Side-chain replacements in a minibinder against a Bacillota peptidoglycan recognition protein

The target was a peptidoglycan recognition protein family protein from Bacillota, possibly a single domain of it.

Target sequence: MLKQQLINSSKYDVKCPYEMNPEGICIHNTANDASAQNERDNVNREDNNAEVSFHIAIDDIESIQLIPFNRNTWHAGDGGSGQGNRRYISIEICYSKSGGDRLNKVEAMAARVAAKLLKDYGWGIDKVKAHRDFSNKNCPHRTDMNNLKQMIQSKLNG

Starting binder sequence: QYYRDRLEGKDPDELIRIFKEAVEQVDEEFIAAFWDYVNKIPDKAIRRRLFRAMSKYGGQYLPH

The predicted pose of the binder on its target:
């Protein structure tokens, strides 16, 4: 279940300043072992002024939406007008530094969330992208996108 | 001393050049310090410019 814990609206000018009509989903690995709650709280910190943000953080026990889907995030490394940053809902898969069984559970949760979003927007699997599709970064570095897409497609079919 | 001396007083073009050198040298400790420095710059436009340069030239060393 996707839980909403939106960041303070005072952070919007830095973290999500532009309106967005979503065109798809962009998958990331956090490359750390912080929980989804910690990831959301870190973006919301008063002293976090970085141009780094995302819509959804997922761990092995919950999925948190921290930024509204009608606003951009700074997730894709493709700049102020980049397609990834301006048009894609960003999902961060937590516990992706250590990997292992916990990451497998997070990926299963991420597939469920992504499938729900694809259904809600009337999208197919072709609308699921990775950070590396928008800029030169090896992200996601642990999650196999072909395997994740197969899981998502399975949930779309069921 | 090194981090502050290397960063304070520099304009954005100079800071970008310094960052690119740190990436070339794979100086991860300095890159983390550079991130912390940029995060504390009060001017939003300068912060934005520097974070975008960091993403472009050394994104593999940044969180997320």
């Amino acid at each position: 279940m996707l839980k909403q814990q939106l960041i303070n609206s005072s952070k919007y000018d830095v973290k999500c300043p532009y309106e967005m009509n979503p065109e798809g989903i962009c998958i990331h690995n956090t490359a750390n072992d912080a929980s989804a709650q910690n990831e959301r709280d870190n973006v919301n910190r008063e002293d976090n002024n970085a141009e780094v943000s995302f819509h959804i953080a997922i761990d092995d026990i919950e999925s948190i939406q921290l930024i509204p889907f009608n606003r951009n995030t700074w997730h894709a490394g493709d700049g102020g007008s980049g397609q990834g940053n301006r048009r894609y809902i960003s999902i961060e898969i937590c516990y992706s530094k250590s990997g292992g069984d916990r990451l497998n559970k997070v990926e299963a949760m991420a597939a469920r969330v992504a499938a729900k979003l694809l259904k809600d927007y009337g999208w197919g699997i072709d609308k699921v992208k990775a950070h590396r599709d928008f800029s030169n970064k090896n992200c996601p570095h642990r999650t196999d996108m072909n395997n994740l897409k197969q899981m998502i497609q399975s949930k779309l079919n069921g | 001393q090194y981090y502050r001396d290397r960063l304070e007083g520099k304009d954005p073009d100079e800071l970008i050049r310094i960052f690119k050198e740190a990436v070339e040298q794979v100086d991860e400790e300095f890159i983390a310090a550079f991130w912390d420095y940029v995060n504390k710059i009060p001017d939003k436009a300068i912060r934005r410019r520097l974070f975008r340069a960091m993403s472009k030239y050394g994104g593999q060393y940044l969180p997320h």

Every structure here, and every verdict on whether binding rose, fell or held steady, came from computation rather than measurement.

The first mutant carried R52H, which was predicted to weaken binding. Arg52, in the binder's fourth helix, had lain against the target's Glu51 and formed a salt bridge with it. Histidine is shorter and mostly uncharged, so it probably could not sustain that pairing, although the mutant gave no reliable model to inspect. The starting sequence remained the working design, the one on which each new mutant was built.

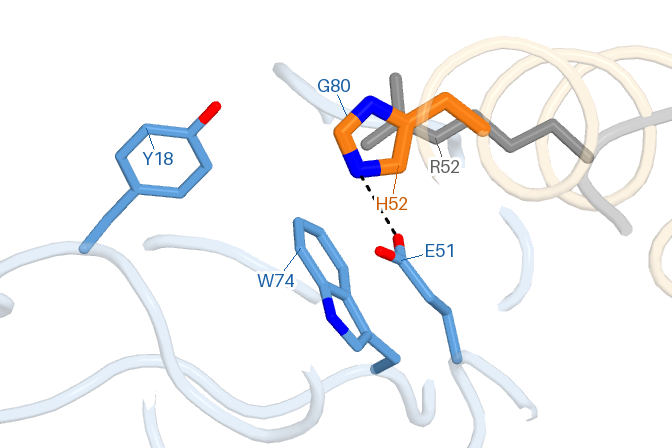
R52H near the target's Glu51 and Trp74, with the old side chain in gray, the new one in orange and target residues in blue. Only one of the repeated predictions is pictured each time, with dashes for its possible hydrogen bonds; the text follows the consensus of the predictions, so the two can differ.

Introducing N39D+K44R+H64V sharply lowered the predicted affinity. Asn39, in the binder's third helix, had hydrogen-bonded to the backbone of the target's Asp47, Asn49 and Ala50, and Lys44, in the fourth, had paired with the target's Asp13. The C-terminal His64 had rested on the target's Thr30, Val52 and Phe54 while hydrogen-bonding to Glu39 and Glu92. With three contact sites altered and no dependable placement of the binder, I could not single out a cause.

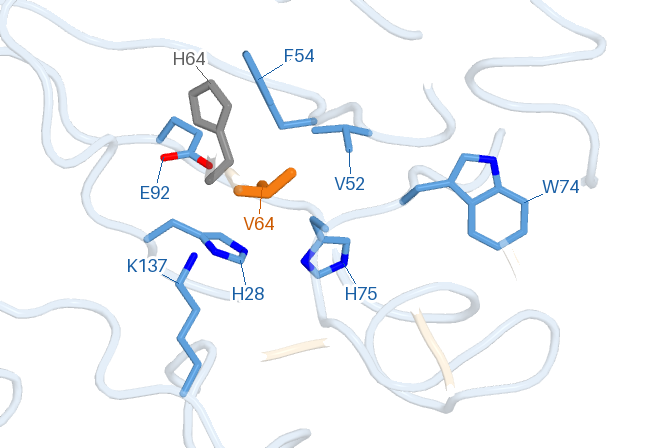
H64V among the target's His28, Val52, Phe54 and Glu92.

The I18L+N39D+P63N mutant showed greatly reduced binding in the prediction, again without a trustworthy pose. The binder's Ile18, in the second helix, had made no lasting contact, and Pro63 had only grazed the target's Val52 and Lys137. I suspected N39D, since aspartate lacks the amide that can donate hydrogen bonds to backbone carbonyls, but losing the proline could also have loosened the binder's tail.

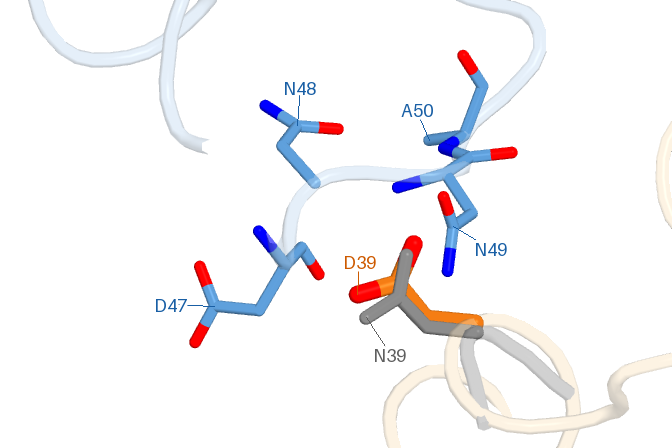
N39D beside the target's Asp47, Asn48, Asn49 and Ala50, with the two designs superimposed.

R47Q was expected to bind far more weakly than the working design. Arg47, in the binder's fourth helix, had simply leaned on the target's Asn49, and the mutant found no convincing position on the target. That modest contact hardly explained so large a loss, though arginine's reach or charge may have mattered.

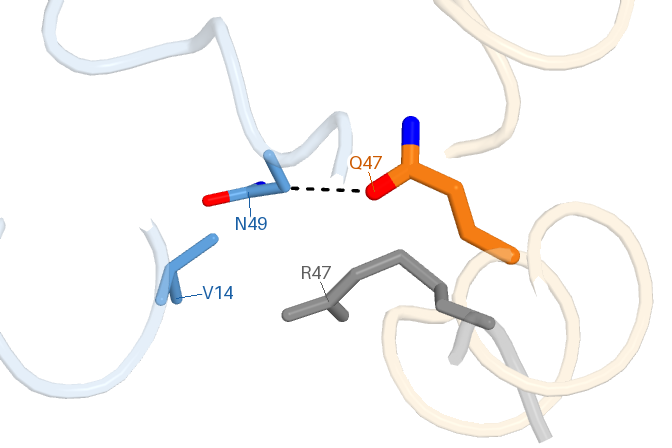
R47Q near the target's Val14 and Asn49.

The calculations placed R47M+R52H+Q60H far below the working design, and left its docking uncertain. It removed both the arginine that met the target's Asn49 and the one that paired with Glu51, whereas the binder's Gln60 had merely brushed the target's Lys137. The result agreed with the two single replacements at 47 and 52, but said little about Gln60.

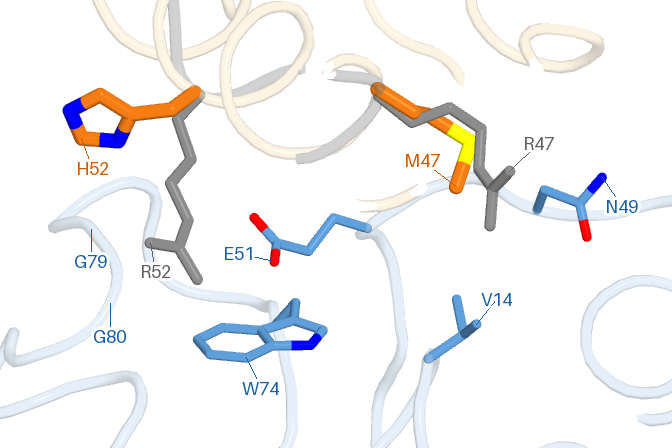
R52H and R47M near the target's Val14, Asn49 and Glu51, with the two designs superimposed.

For N39L+K44T+F51R, the prediction was a severe weakening of binding, with no credible complex. Leucine could not reproduce Asn39's side-chain hydrogen bonds, and threonine had no charge to offer the target's Asp13. The binder's Phe51, a fourth-helix ring that had lain over the target's Ala50 and Glu51, became a flexible cation. Any of these could have been costly.

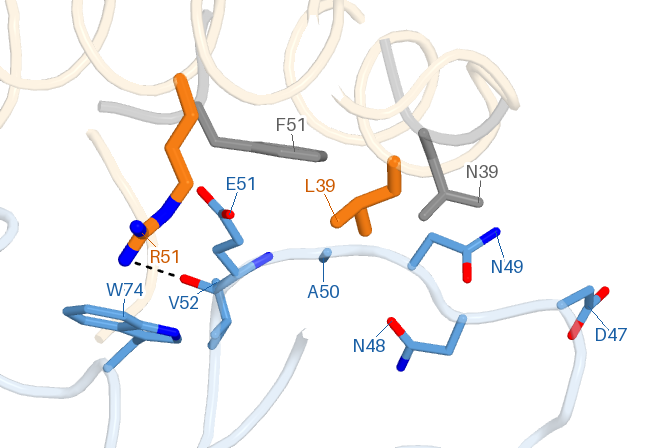
N39L and F51R along the target's Asp47 to Val52.

Putting K44Y+F51D+R52Q into the binder also cut its computed affinity heavily. The charges that had paired with the target's Asp13 and Glu51 were both gone, and an aspartate replaced the ring next to Glu51. No firm pose emerged, but making this helix more negative seemed a poor match for the acidic residues opposite.

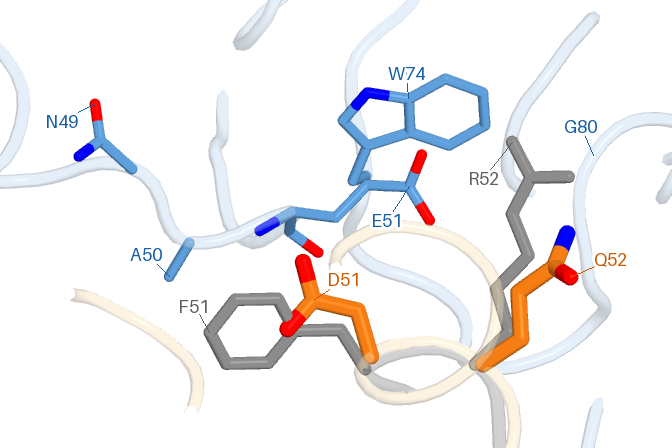
R52Q and F51D near the target's Asn49, Ala50 and Glu51, with the two designs superimposed.

The F51L+R52N+Q60E mutant showed much poorer modelled binding and could not be placed with confidence. Leucine kept position 51 hydrophobic but gave up the flat ring, asparagine could not form a salt bridge with the target's Glu51, and Glu60 added an acid near the target's Lys137. Because Arg52 was lost too, this did not settle whether leucine could stand in for Phe51.

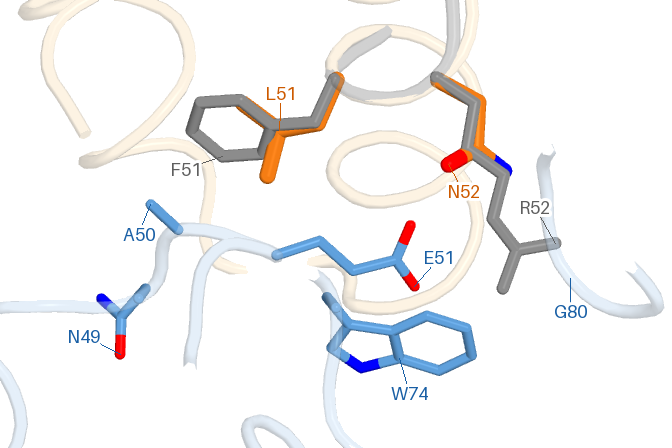
R52N and F51L near the target's Ala50, Glu51 and Trp74, with the two designs superimposed.

H64Y was expected to bind more strongly than the working design. Like the histidine, Tyr64 sat against the target's Thr30, Val52 and Phe54, hydrogen-bonded to Glu39, and used its backbone to bond to Lys137. It gave up the hydrogen bond to Glu92, but gained one to Asn32, another from its backbone to His131, and packing against Glu39. A longer ring with a polar tip apparently suited this partly hydrophobic, partly polar site. This mutant became the working design.

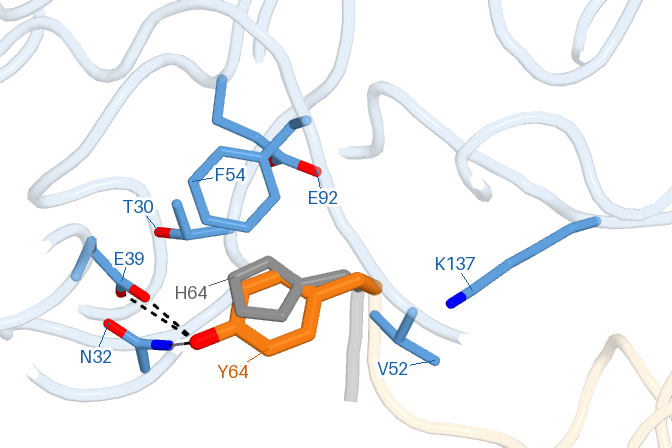
H64Y among the target's Thr30, Asn32, Glu39, Val52 and Phe54.

The computed ranking put S55M far beneath the new working design, with no reliable binding mode. Ser55, in the binder's fourth helix, had been hydrogen-bonded to the backbone of the target's Gly77. Methionine has no hydroxyl and needs more room, which may have mattered while the binder was making that close contact.

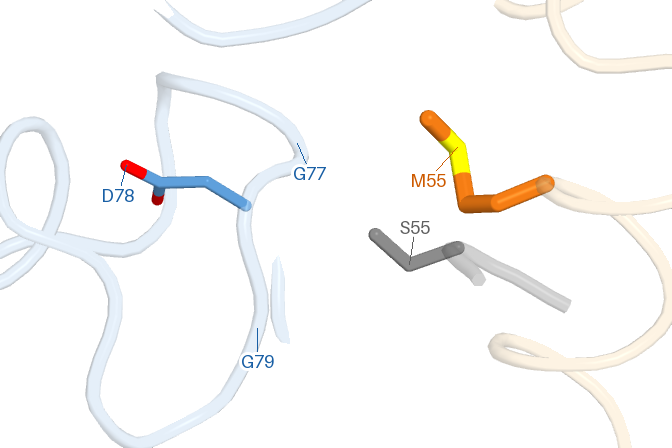
S55M beside the target's Gly77, Asp78 and Gly79.

F51Y was predicted to weaken binding drastically, although it added only a hydroxyl to the ring covering the target's Ala50 and Glu51. Perhaps there was neither space nor a partner for that group. Without a dependable model, the contacts could not tell me.

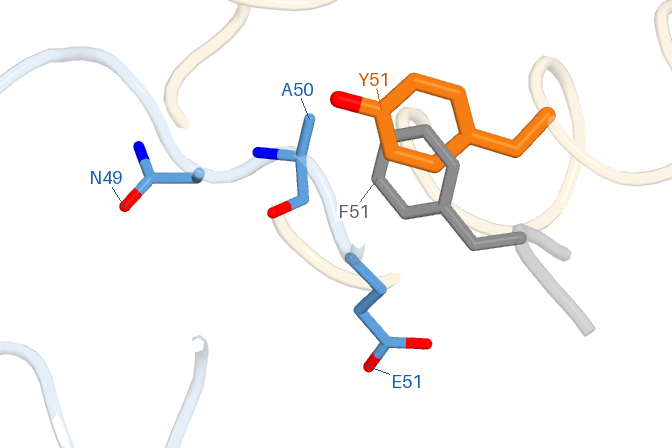
F51Y near the target's Asn49, Ala50 and Glu51.

Introducing W35M+S55L+Q60Y lowered the predicted affinity, and the binder docked differently. Trp35, in its third helix, had covered the target's Ala50 and Val52, while Ser55 had bonded to Gly77 and Gln60 had skimmed Asn136 and Lys137. Now Met35 met the target's Gln4, Leu55 lay on Phe69 and Tyr121, and Tyr60 on Gln4 and Leu6. These contacts on another surface apparently did not make up for the original ones, and the mutant was dropped.

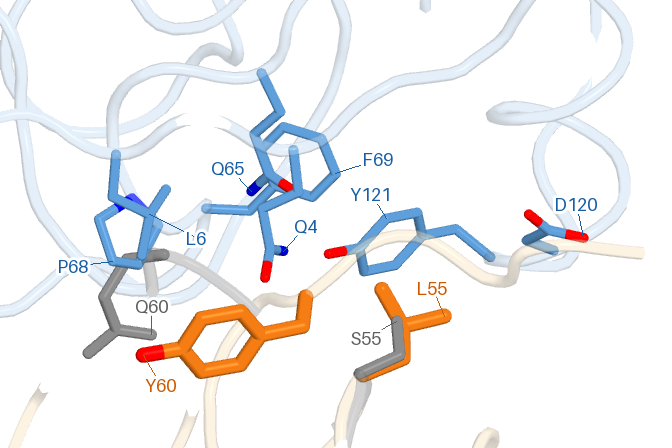
S55L and Q60Y near the target's Gln4, Leu6, Phe69 and Tyr121, with the two binders superimposed.

The G59Q mutant showed improved binding in the prediction. Gly59, in the binder's C-terminal loop, had scarcely reached the target's Lys137. Glutamine lay along that lysine and hydrogen-bonded to the target's His131 and Ser135. The bonds from Ser55 to the target's Gly77 and from Tyr64 to its Asn32 disappeared, but the new anchor seemed to outweigh them. G59Q joined H64Y in the working design.

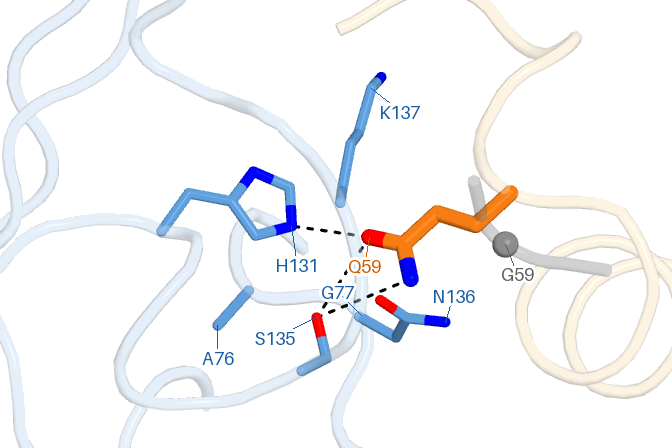
G59Q near the target's His131, Ser135, Asn136 and Lys137.

Y64W was expected to bind much less well than the working design, and yielded no convincing complex. Tyr64 had been nestled among the target's Thr30, Val52, Phe54 and Glu92, with a hydrogen bond to Glu39. The broader indole may not have fitted, or may have presented its donor in the wrong place. Being aromatic was evidently not enough.

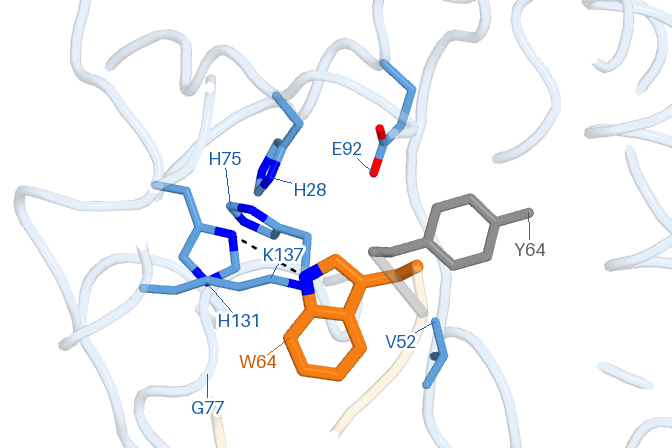
Y64W among the target's His28, Val52, Glu92 and Lys137.

The calculations placed V26A+K40D+S55M above the working design, and all three replacements were kept. Binder positions 26, in a loop, and 40, in the third helix, had no persistent target contact before or after. Ser55 had by now only grazed the target's Gly77, and Met55 just grazed Val52, so the contacts did not explain the gain. S55M alone had been very damaging in the earlier prediction. It may have become tolerable once the serine's hydrogen bond was already gone, or its two companions may have compensated.

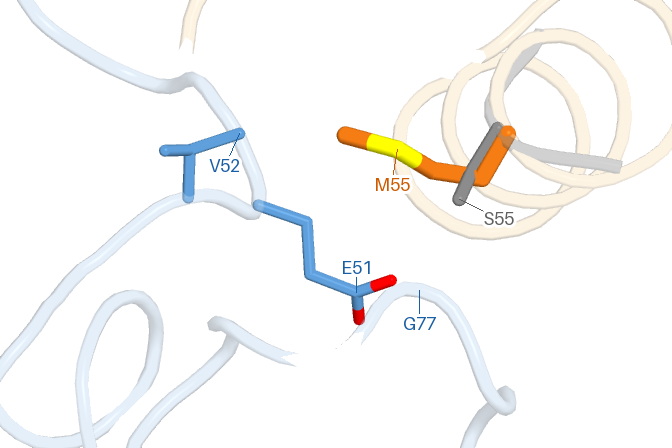
S55M near the target's Glu51, Val52 and Gly77.

R48K was predicted to leave binding essentially unchanged. Both side chains, projecting from the binder's fourth helix, made only glancing contact with the target's Glu51, and both were positive, which probably explained the indifference. The working design kept Arg48.

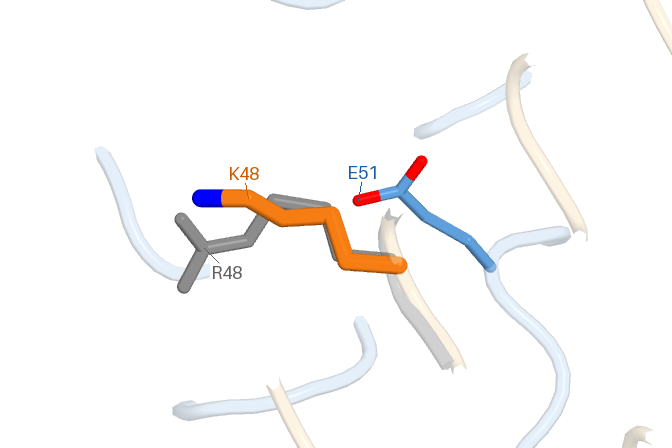
R48K beside the target's Glu51.

Introducing R48K+R52Y+Y64L caused a steep fall in predicted affinity. Lys48 took over the salt bridge with the target's Glu51, while Tyr52 rested on Gly79 instead. Leu64 still touched the target's Val52 and Phe54, along with His28, His75 and Glu92, and kept the backbone bond to Lys137, but the hydrogen bond to Glu39 was gone. Since R48K alone had been neutral, the loss probably came from position 52, position 64 or both. The mutant was discarded.

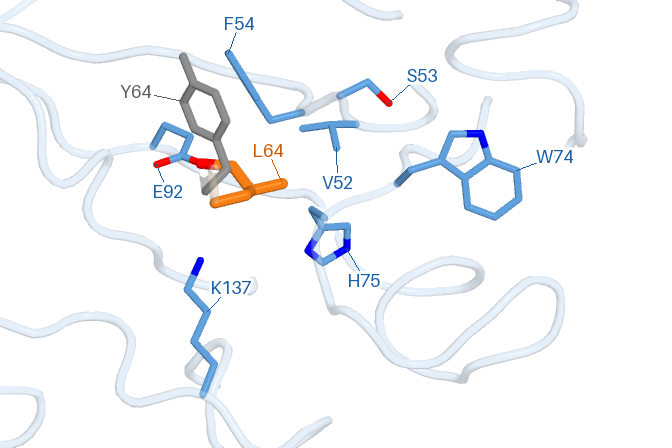
Y64L among the target's Val52, Phe54, His75 and Glu92.

L62F was expected to bind more tightly than the working design, and it was carried forward. At this position in the binder's C-terminal loop, both residues engaged the target only through a backbone hydrogen bond to Lys137. The gains lay nearby: Gln59 added hydrogen bonds to the backbone of the target's Asn136 and from its own backbone to Lys137, and Tyr64 formed a main-chain bond with the target's Thr30. I inferred that the ring helped shape the loop for its neighbors.

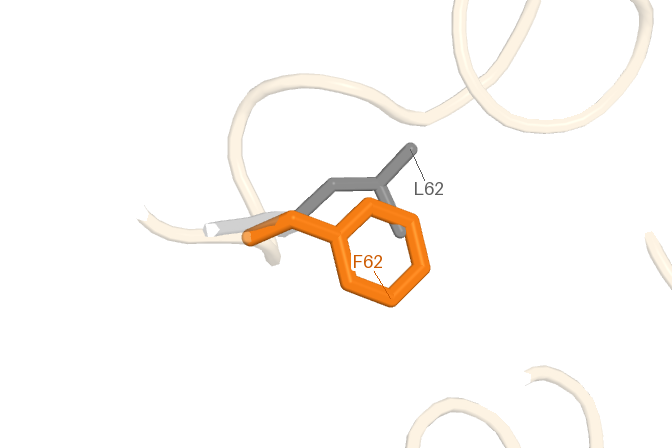
L62F in the binder, with no target residue close enough to be drawn.

The best design overall thus carried V26A+K40D+S55M+G59Q+L62F+H64Y. It was predicted to bind far better than the starting sequence, with a confidently modelled interface.

Final binder sequence: QYYRDRLEGKDPDELIRIFKEAVEQADEEFIAAFWDYVNDIPDKAIRRRLFRAMMKYGQQYFPY

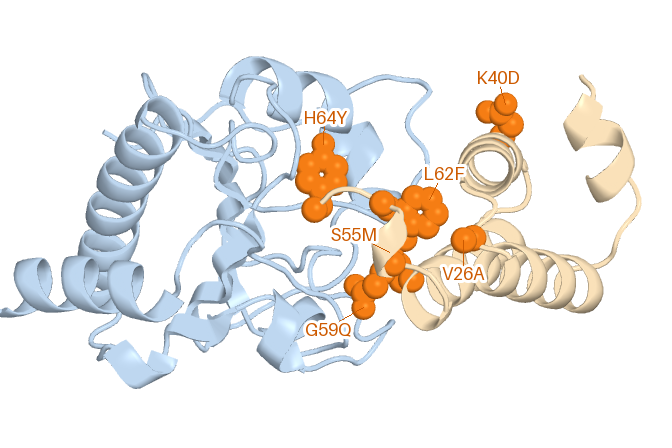
The whole final complex, with the target in pale blue, the binder in pale orange and the side chains that differ from the start as orange spheres.

The predictions favored a binder that held the target in two places. On the helical face, they favored an amide at 39 for the backbone of the target's Asp47, Asn49 and Ala50, tryptophan at 35 over Ala50, and phenylalanine at 51 over Ala50 and Glu51. Around these lay three long, positive side chains: Lys44 pairing with the target's Asp13, Arg52 with its Glu51, and Arg47 against Asn49, whose backbone it hydrogen-bonded in the final model. The case was clearest for Arg47, Phe51 and Arg52, since positions 35, 39 and 44 were only changed in combination.

In the C-terminal loop, the predictions favored glutamine at 59 to bond with the target's His131, Ser135 and Asn136, phenylalanine at 62, perhaps as a conformational support, and a backbone able to bond to the target's Lys137. At 64 they favored tyrosine, with its ring against the target's Thr30, Val52 and Phe54 and hydrogen bonds to Asn32 and Glu39. Position 48 accepted either arginine or lysine, and methionine at 55 depended on its context. The replacements to avoid, on this computed evidence, were shorter, uncharged residues at 47 or 52, an added hydroxyl at 51, and tryptophan at 64, and probably also aliphatic residues at 64 or loss of the amide at 39.